Substitutions in an antibody Fv against a GntR family regulator

The target was a GntR family transcriptional regulator from Actinomycetes, and the sequence used may cover only one domain of it.

Target: MIDYRIDRGSGVPAYVQIIEQTERALRMGTLRVGDKLPTAREVVAATAINPNTVLRAYRDLEQAGLVELRRGLGTFVTRSLARPGSEDDSPLRQEVTGWVARARTAGLERADVLALVTAVLDAHDNEQDSGIPGDRDRKKEEDA

Starting Fv: VH: EVQLVESGGGLVQPGGSLRLSCAASGFTLSNYQIHWVRQAPGKGLEWVGLIIPRDGDTIYDPKFQDRATISADNSKNTAYLQMNSLRAEDTAVYYCARERSQRFDYWGQGTLVTVSS VL: DIQMTQSPSSLSASVGDRVTITCRASRDIYDELNWYQQKPGKAPKVLIYYADKLEEGVPSRFSGSGSGTDYTLTISSLQPEDFATYYCLQTLDVPLTFGQGTKVEIK

The predicted pose of the binder on its target:
């Protein structure tokens, strides 16, 4: 059963946080087709958020084709977002685990790690999209 | 013509109990969340709790958790609030309200509960 | 619990006046706020939801604004039928909590 956690200090609306945590679990393979999501009451017991916020998130997930409400039975996962390289026991997961340990030893906090990974992804995406030799100068400008 | 009608209020001694009813018409109760809200004479509004009729789940303000029970009978299209161990500070008009899209779009007229020795 | 503080507690105004009522939450509520009107002896009636969305059938002289912790109900030109008590309600967390109310009286 997925365990939702709401960060009220983040500036992100609670229903968005539920959607994002659900999608992350689907991508990592920890939430699988046929799995049941917690009831609105169970989420409220853990987080104290309005049950309508939970139900809004679940309706948005259903509209996206990721879950399905089965009346009287609950809300169930209908589609996976998992890729072979991103699952819990994958070699890439092991490499990231080791890298995170080294990042912590170097003094990087959660925000630093997320910023670094985002910057590297952005640089990689720009390199792939451009296809133009000599793009290093432009990429250096975008690393800010 | 959506309508909610509360009933079951009256005079009760401290320590007593009451069961309030919220009869719904013009809509199917099980398709909406029903909330209970109260208002002491001359005072503001106070949320008591809700029922999610599809699942039967209930959620309460913690100060009522031990002595309030919200329920619904979908065959009668009616929600209920049972209050036990009543105190003088429970004297209030009790409303039921239908929630639609994070607001209370229809309210009943209210029923008065008076707790007095 | 999220505490809601309304200001002012009461005000006196004349027909045609512009009236503003404020509501402050004890933490960011991400526009999860309603405004209600209540006349004596009657149940409340929703005016505004999601901070700035006008409920169907409510006159356009009512508007809501604000974000974060600070929200405002505005009546652009007060009418005789607008003398009432107004409540805000946060709908982010349970328990749902109302402000203490603002009574709008005829001057």
């Amino acid at each position: 059963m997925i365990d939702y956690r709401i960060d009220r200090g983040s500036g992100v609306p609670a229903y968005v946080q539920i959607i994002e945590q659900t999608e992350r679990a689907l991508r990592m393979g920890t939430l699988r087709v046929g799995d049941k999501l917690p009831t609105a009451r169970e989420v409220v017991a853990a987080t104290a958020i309005n049950p309508n916020t939970v139900l809004r998130a679940y309706r948005d997930l259903e509209q996206a084709g990721l879950v399905e409400l089965r009346r009287g039975l609950g809300t169930f996962v209908t589609r996976s977002l998992a890729r072979p390289g991103s699952e819990d026991d994958s070699p890439l997961r092991q490499e990231v685990t080791g890298w995170v340990a080294r990042a912590r030893t170097a003094g990087l906090e959660r925000a630093d790690v997320l910023a670094l990974v985002t910057a590297v992804l952005d640089a990689h995406d720009n390199e792939q999209d451009s296809g133009i030799p000599g793009d290093r100068d432009r990429k250096k400008e975008e690393d800010a | 013509e959506v309508q909610l009608v509360e009933s079951g209020g009256g005079l009760v001694q401290p320590g007593g109990s009451l069961r309030l009813s919220c009869a719904a018409s013009g809509f199917t109760l099980s398709n909406y969340q029903i909330h209970w809200v109260r208002q002491a004479p001359g005072k503001g509004l106070e949320w008591v709790g809700l029922i999610i009729p599809r699942d039967g789940d209930t959620i309460y303000d913690p100060k009522f958790q031990d002595r309030a029970t919200i329920s619904a009978d979908n065959s009668k299209n009616t929600a209920y609030l049972q209050m036990n161990s009543l105190r003088a500070e429970d004297t209030a008009v009790y409303y039921c309200a239908r929630e639609r899209s994070q607001r209370f779009d229809y309210w009943g007229q209210g029923t008065l509960v008076t707790v007095s020795s | 619990d999220i505490q809601m503080t309304q200001s002012p507690s009461s005000l006196s105004a004349s027909v045609g006046d512009r009236v503003t009522i404020t509501c402050r939450a004890s933490r960011d509520i991400y526009d999860e706020l309603n405004w209600y009107q209540q006349k004596p002896g009657k149940a409340p009636k929703v005016l505004i939801y999601y901070a700035d969305k006008l409920e169907e059938g409510v006159p356009s002289r009512f508007s809501g604004s604000g974000s974060g912790t600070d929200y405002t109900l505005t009546i652009s030109s007060l009418q005789p039928e607008d003398f009432a008590t107004y409540y805000c309600l946060q709908t982010l967390d349970v328990p749902l909590t109302f402000g203490q109310g603002t009574k709008v009286e005829i001057k």

The site centred on the target's A48–N50 loop and the helix beginning at P51, flanked by the helix carrying R41 and V44 and an N-terminal loop around R8. VH mainly faced the helices and VL the loops. Numbering is sequential along each chain, rather than by an antibody scheme. All structures and outcomes here were computed, and none was measured.

Step 1. Against the starting design, the VH R54N variant won on predicted affinity. In CDR-H2, the arginine had rested against target L69, whereas the asparagine lay against target R71 and hydrogen-bonded to it. A neutral amide probably suited that positive neighbour better than another arginine did. VL R27 lost its packing with target R8, and the variant became the current lead.

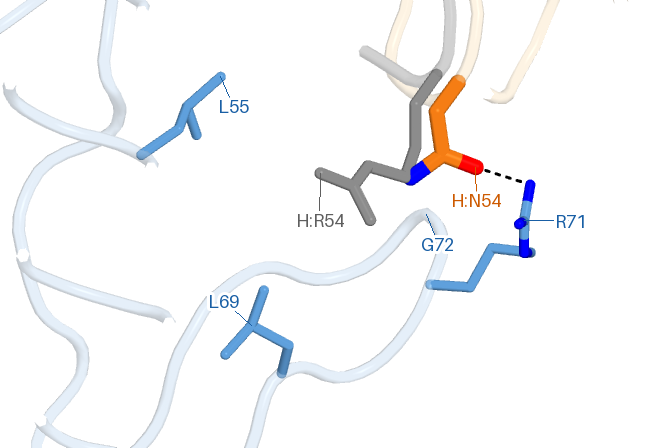
VH R54N near target L55, L69 and R71, with the old side chain gray, the new one orange and target residues blue. These views use one predicted model apiece and draw its polar contacts as dashes; the discussion ignores those that don't recur across predictions.

Step 2. VL D93I pushed predicted binding downward. This CDR-L3 aspartate had formed a salt bridge with target R8 and touched A48. Isoleucine reached both residues but could not pair with the charge, which likely explained the decline. VH Q102 also lost contact with target N52. The aspartate stayed.

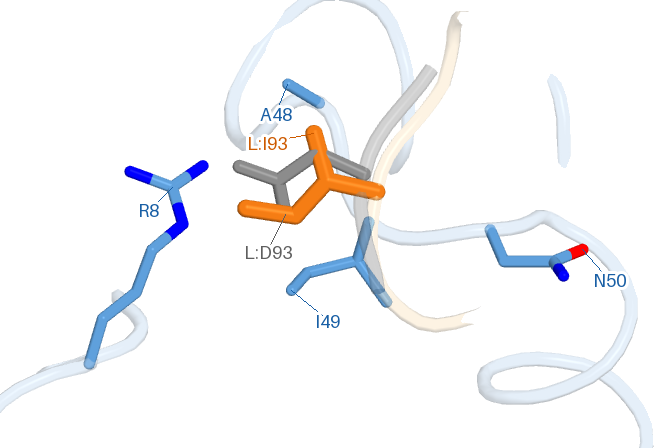
VL D93I with target R8, A48, I49 and N50.

Step 3. Introducing VH Q102Y left predicted affinity about the same. The CDR-H3 glutamine had hydrogen-bonded to target N50 and T53 and leaned on N52. Tyrosine lay against N50 and N52, kept a bond to T53 and added bonds to the backbone of N52 and T53. These extra contacts brought no evident benefit, and the substitution was not kept.

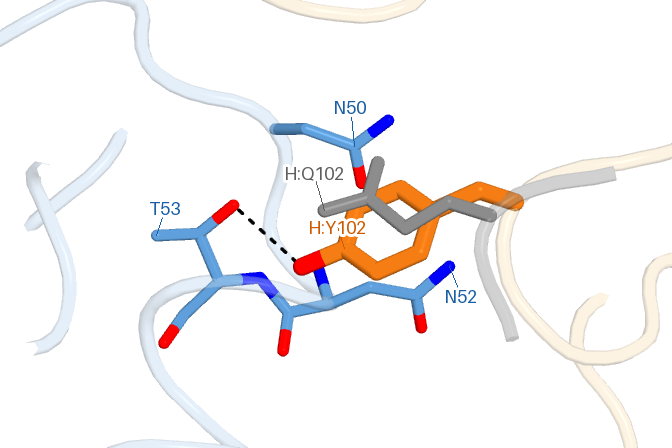
VH Q102Y with target N50, N52 and T53.

Step 4. Against the current lead, VH Q33H lost heavily on predicted affinity. The CDR-H1 glutamine had only grazed target P51, N52 and L55, yet with histidine the complex could not be modelled reliably. Such light contacts did not explain so large an effect, though a rigid ring may have fitted poorly where a flexible amide could adjust. Glutamine was retained.

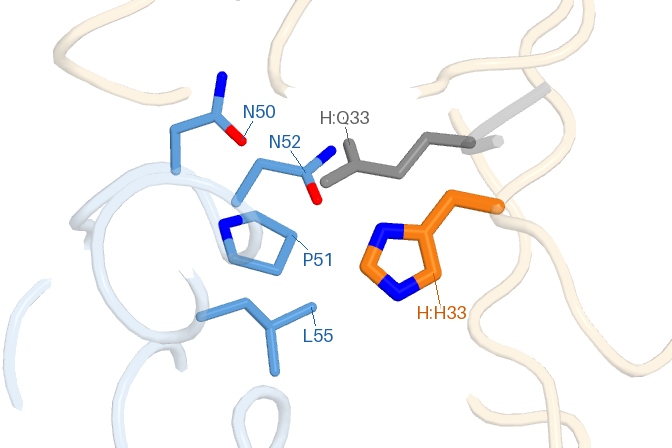
VH Q33H with target N50, P51, N52 and L55.

Step 5. VH D57F sent predicted binding sharply downward. The aspartate, in CDR-H2, had lain against target R41 and formed a salt bridge with it. Phenylalanine gave no dependable binding arrangement, so its contacts were unknown. It removed the charge and added bulk, and this step alone could not separate the two. The current lead stood.

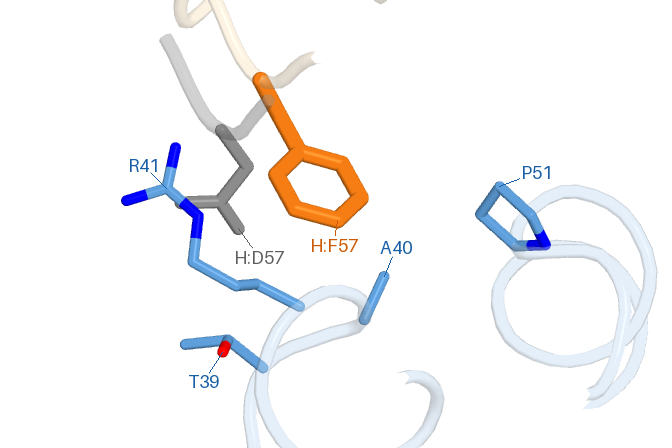
VH D57F with target T39, A40, R41 and P51.

Step 6. Introducing VL T91L raised predicted affinity. Both residues bonded to target N50 through the CDR-L3 backbone, so the direct contact was unchanged. Nearby, VH Q33 gained hydrogen bonds to target N50 and the N52 backbone and settled against P51, while VH I59 lost target P51 and VH Q102 lost target N52. The larger, nonpolar leucine may have acted indirectly, by adjusting how the loops sat around N50. It was carried forward.

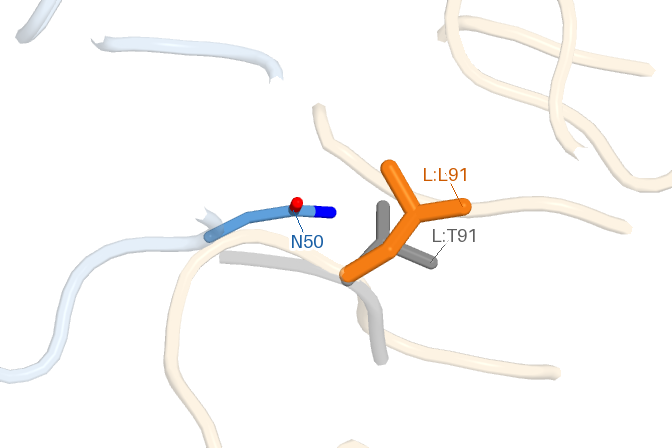
VL T91L with target N50.

Step 7. The VH D57T variant lost by a wide margin on predicted affinity. Threonine still touched target R41, but without the salt bridge. VH I52 came away from target A40 and R41, and VH P53 from target L55, although VL Y30 gained contact with target P13. Because threonine is small, the result pointed to the missing charge more than to crowding. It was discarded.

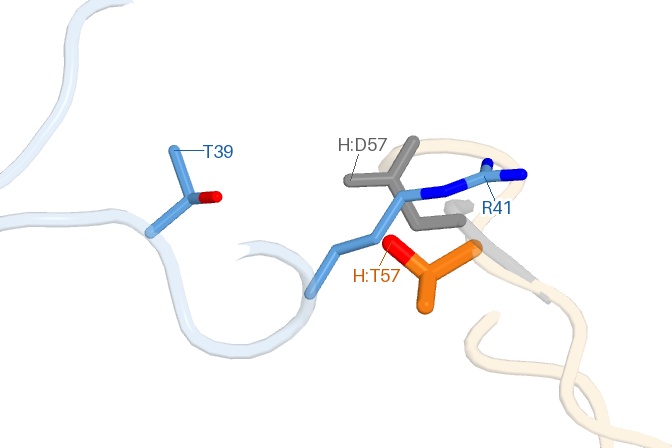
VH D57T with target T39 and R41.

Step 8. VH D57Q drove predicted binding far downward. The aspartate's salt bridge to target R41 was no longer possible, and no trustworthy pose emerged. Aromatic, small polar and amide replacements had now all fared badly, suggesting that this position needed a carboxylate. The current lead kept D57.

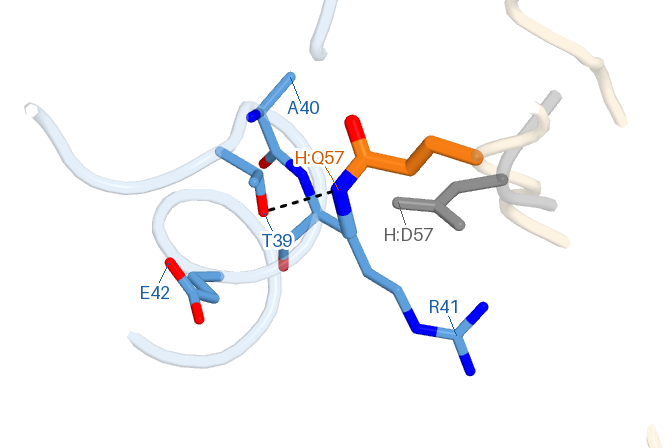
VH D57Q with target T39, A40, R41 and E42.

Step 9. Introducing VL Y30L increased predicted affinity. The CDR-L1 tyrosine had hydrogen-bonded to the backbone of target R8 and touched R8 and G11. Leucine gave up that bond but nestled against R8, G11, V12 and A14, while VL D28 and L92 also gained contact with target R8. A closer nonpolar fit apparently outweighed the lost bond, and this variant became the current lead.

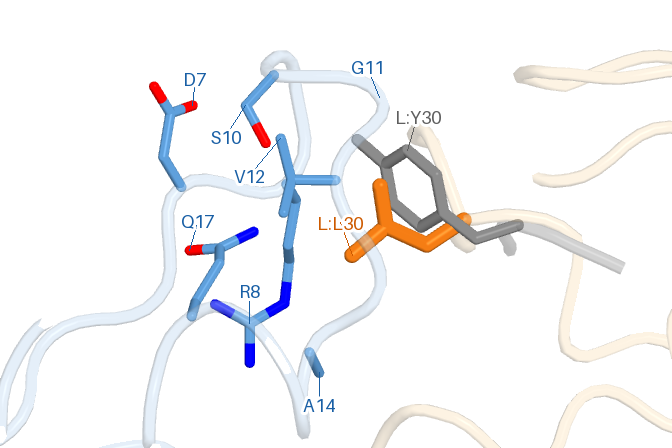
VL Y30L with target R8, G11, V12 and A14.

Step 10. Against the current lead, VH Q102W roughly tied on predicted affinity. By this stage the glutamine was hydrogen-bonding to target R56. Tryptophan exchanged that bond for packing against target Y15 and R56, but the larger surface gave no clear gain, and it was not adopted.

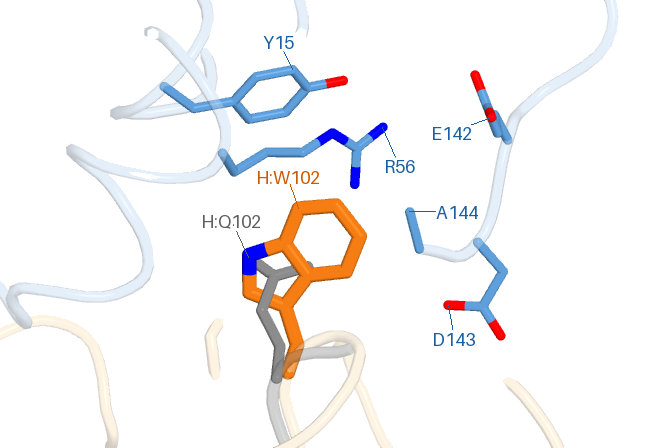
VH Q102W with target Y15 and R56.

Step 11. VH I52L moved predicted binding essentially nowhere. The CDR-H2 isoleucine had touched target A40, R41 and P51. Leucine reached only P51, and VH Q33 lost its own packing there. Either aliphatic shape seemed adequate despite the thinner contact, and isoleucine stayed.

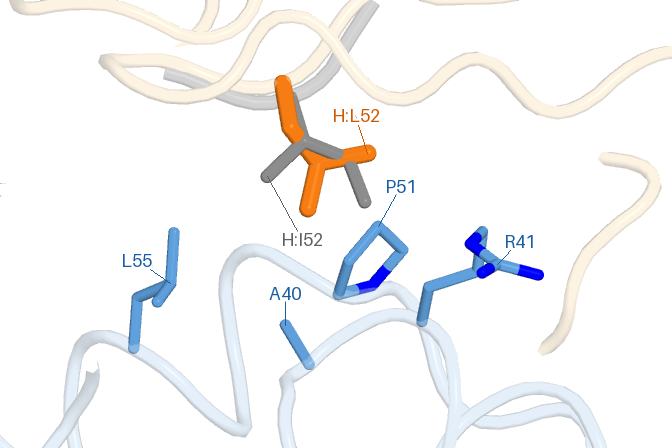
VH I52L with target A40, R41, P51 and L55.

Step 12. Introducing VH Q102T kept predicted affinity near that of the current lead. The shorter threonine gave up the hydrogen bond to target R56 and made no lasting contact in its place, implying that the bond contributed little. It was not carried forward.

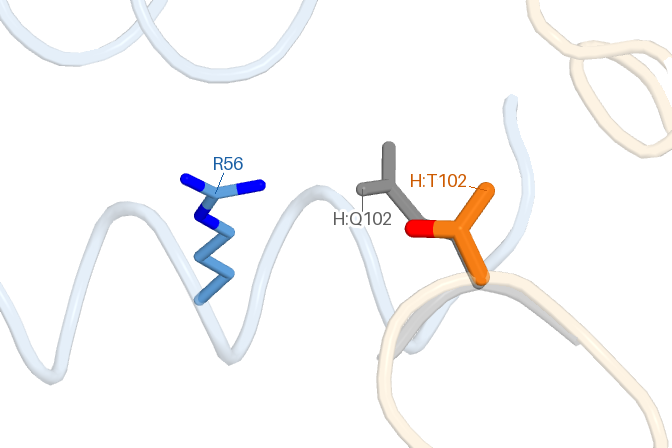
VH Q102T with target R56.

Step 13. The VL L96H variant came out about level on predicted affinity. The CDR-L3 leucine had only brushed target N50, whereas histidine packed against it. The closer contact yielded no apparent advantage, so leucine remained.

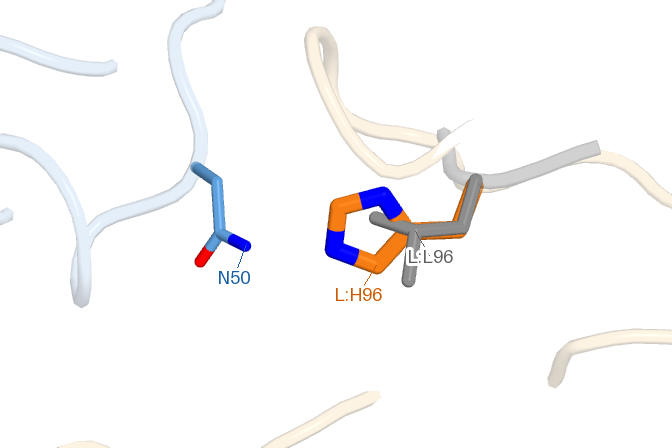
VL L96H with target N50.

Step 14. VH Q102N left predicted binding roughly where it was. Asparagine lost the bond to target R56 and found no consistent partner. Elsewhere, VH N31 gained a hydrogen bond to target R71 and VL D28 lost contact with target R8. Like the other results at VH 102, this suggested a tolerant position. The current lead was unchanged.

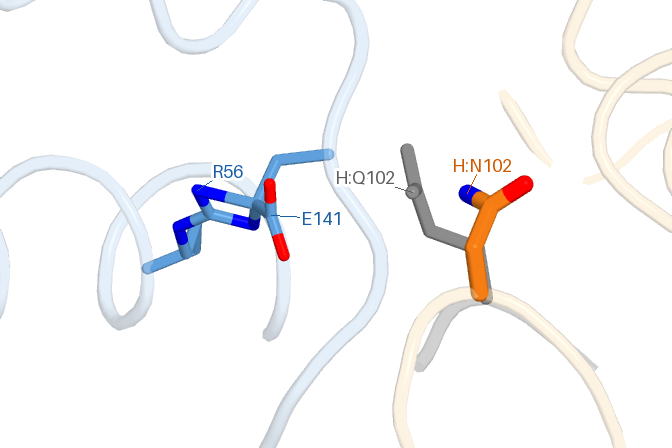
VH Q102N with target R56 and E141.

The best design overall was the step 9 variant, VH R54N + VL T91L + VL Y30L. It was predicted to bind far better than the start, with a confidently modelled interface.

Final Fv: VH: EVQLVESGGGLVQPGGSLRLSCAASGFTLSNYQIHWVRQAPGKGLEWVGLIIPNDGDTIYDPKFQDRATISADNSKNTAYLQMNSLRAEDTAVYYCARERSQRFDYWGQGTLVTVSS VL: DIQMTQSPSSLSASVGDRVTITCRASRDILDELNWYQQKPGKAPKVLIYYADKLEEGVPSRFSGSGSGTDYTLTISSLQPEDFATYYCLQLLDVPLTFGQGTKVEIK

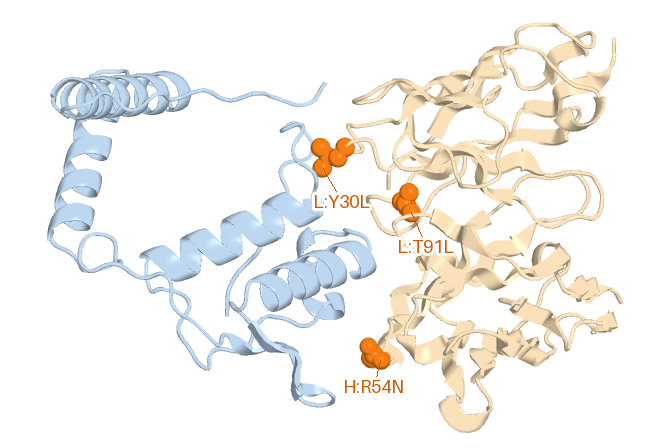
The final complex, with the target pale blue, the binder pale orange and side chains that differ from the start as orange spheres.

The predictions favored a binder that answered the target's arginines: aspartate at VH 57 for R41 above all, aspartate at VL 93 for R8, and neutral asparagine at VH 54 beside R71. At the centre, VH Q33 and E99 hydrogen-bonded to target N50 and N52, while the backbone of VL 91, 92 and 94 held target N50 and A48, although VH 99, VL 92 and VL 94 were never varied. Leucine was preferred at VL 30, against the target's G11–A14 stretch, and at VL 91. VH 52 accepted either isoleucine or leucine over target P51.

The changes to avoid, by the same predictions, were removing either aspartate's charge and placing histidine at VH 33. Extra contact at VH 102 or VL 96 offered no computed gain.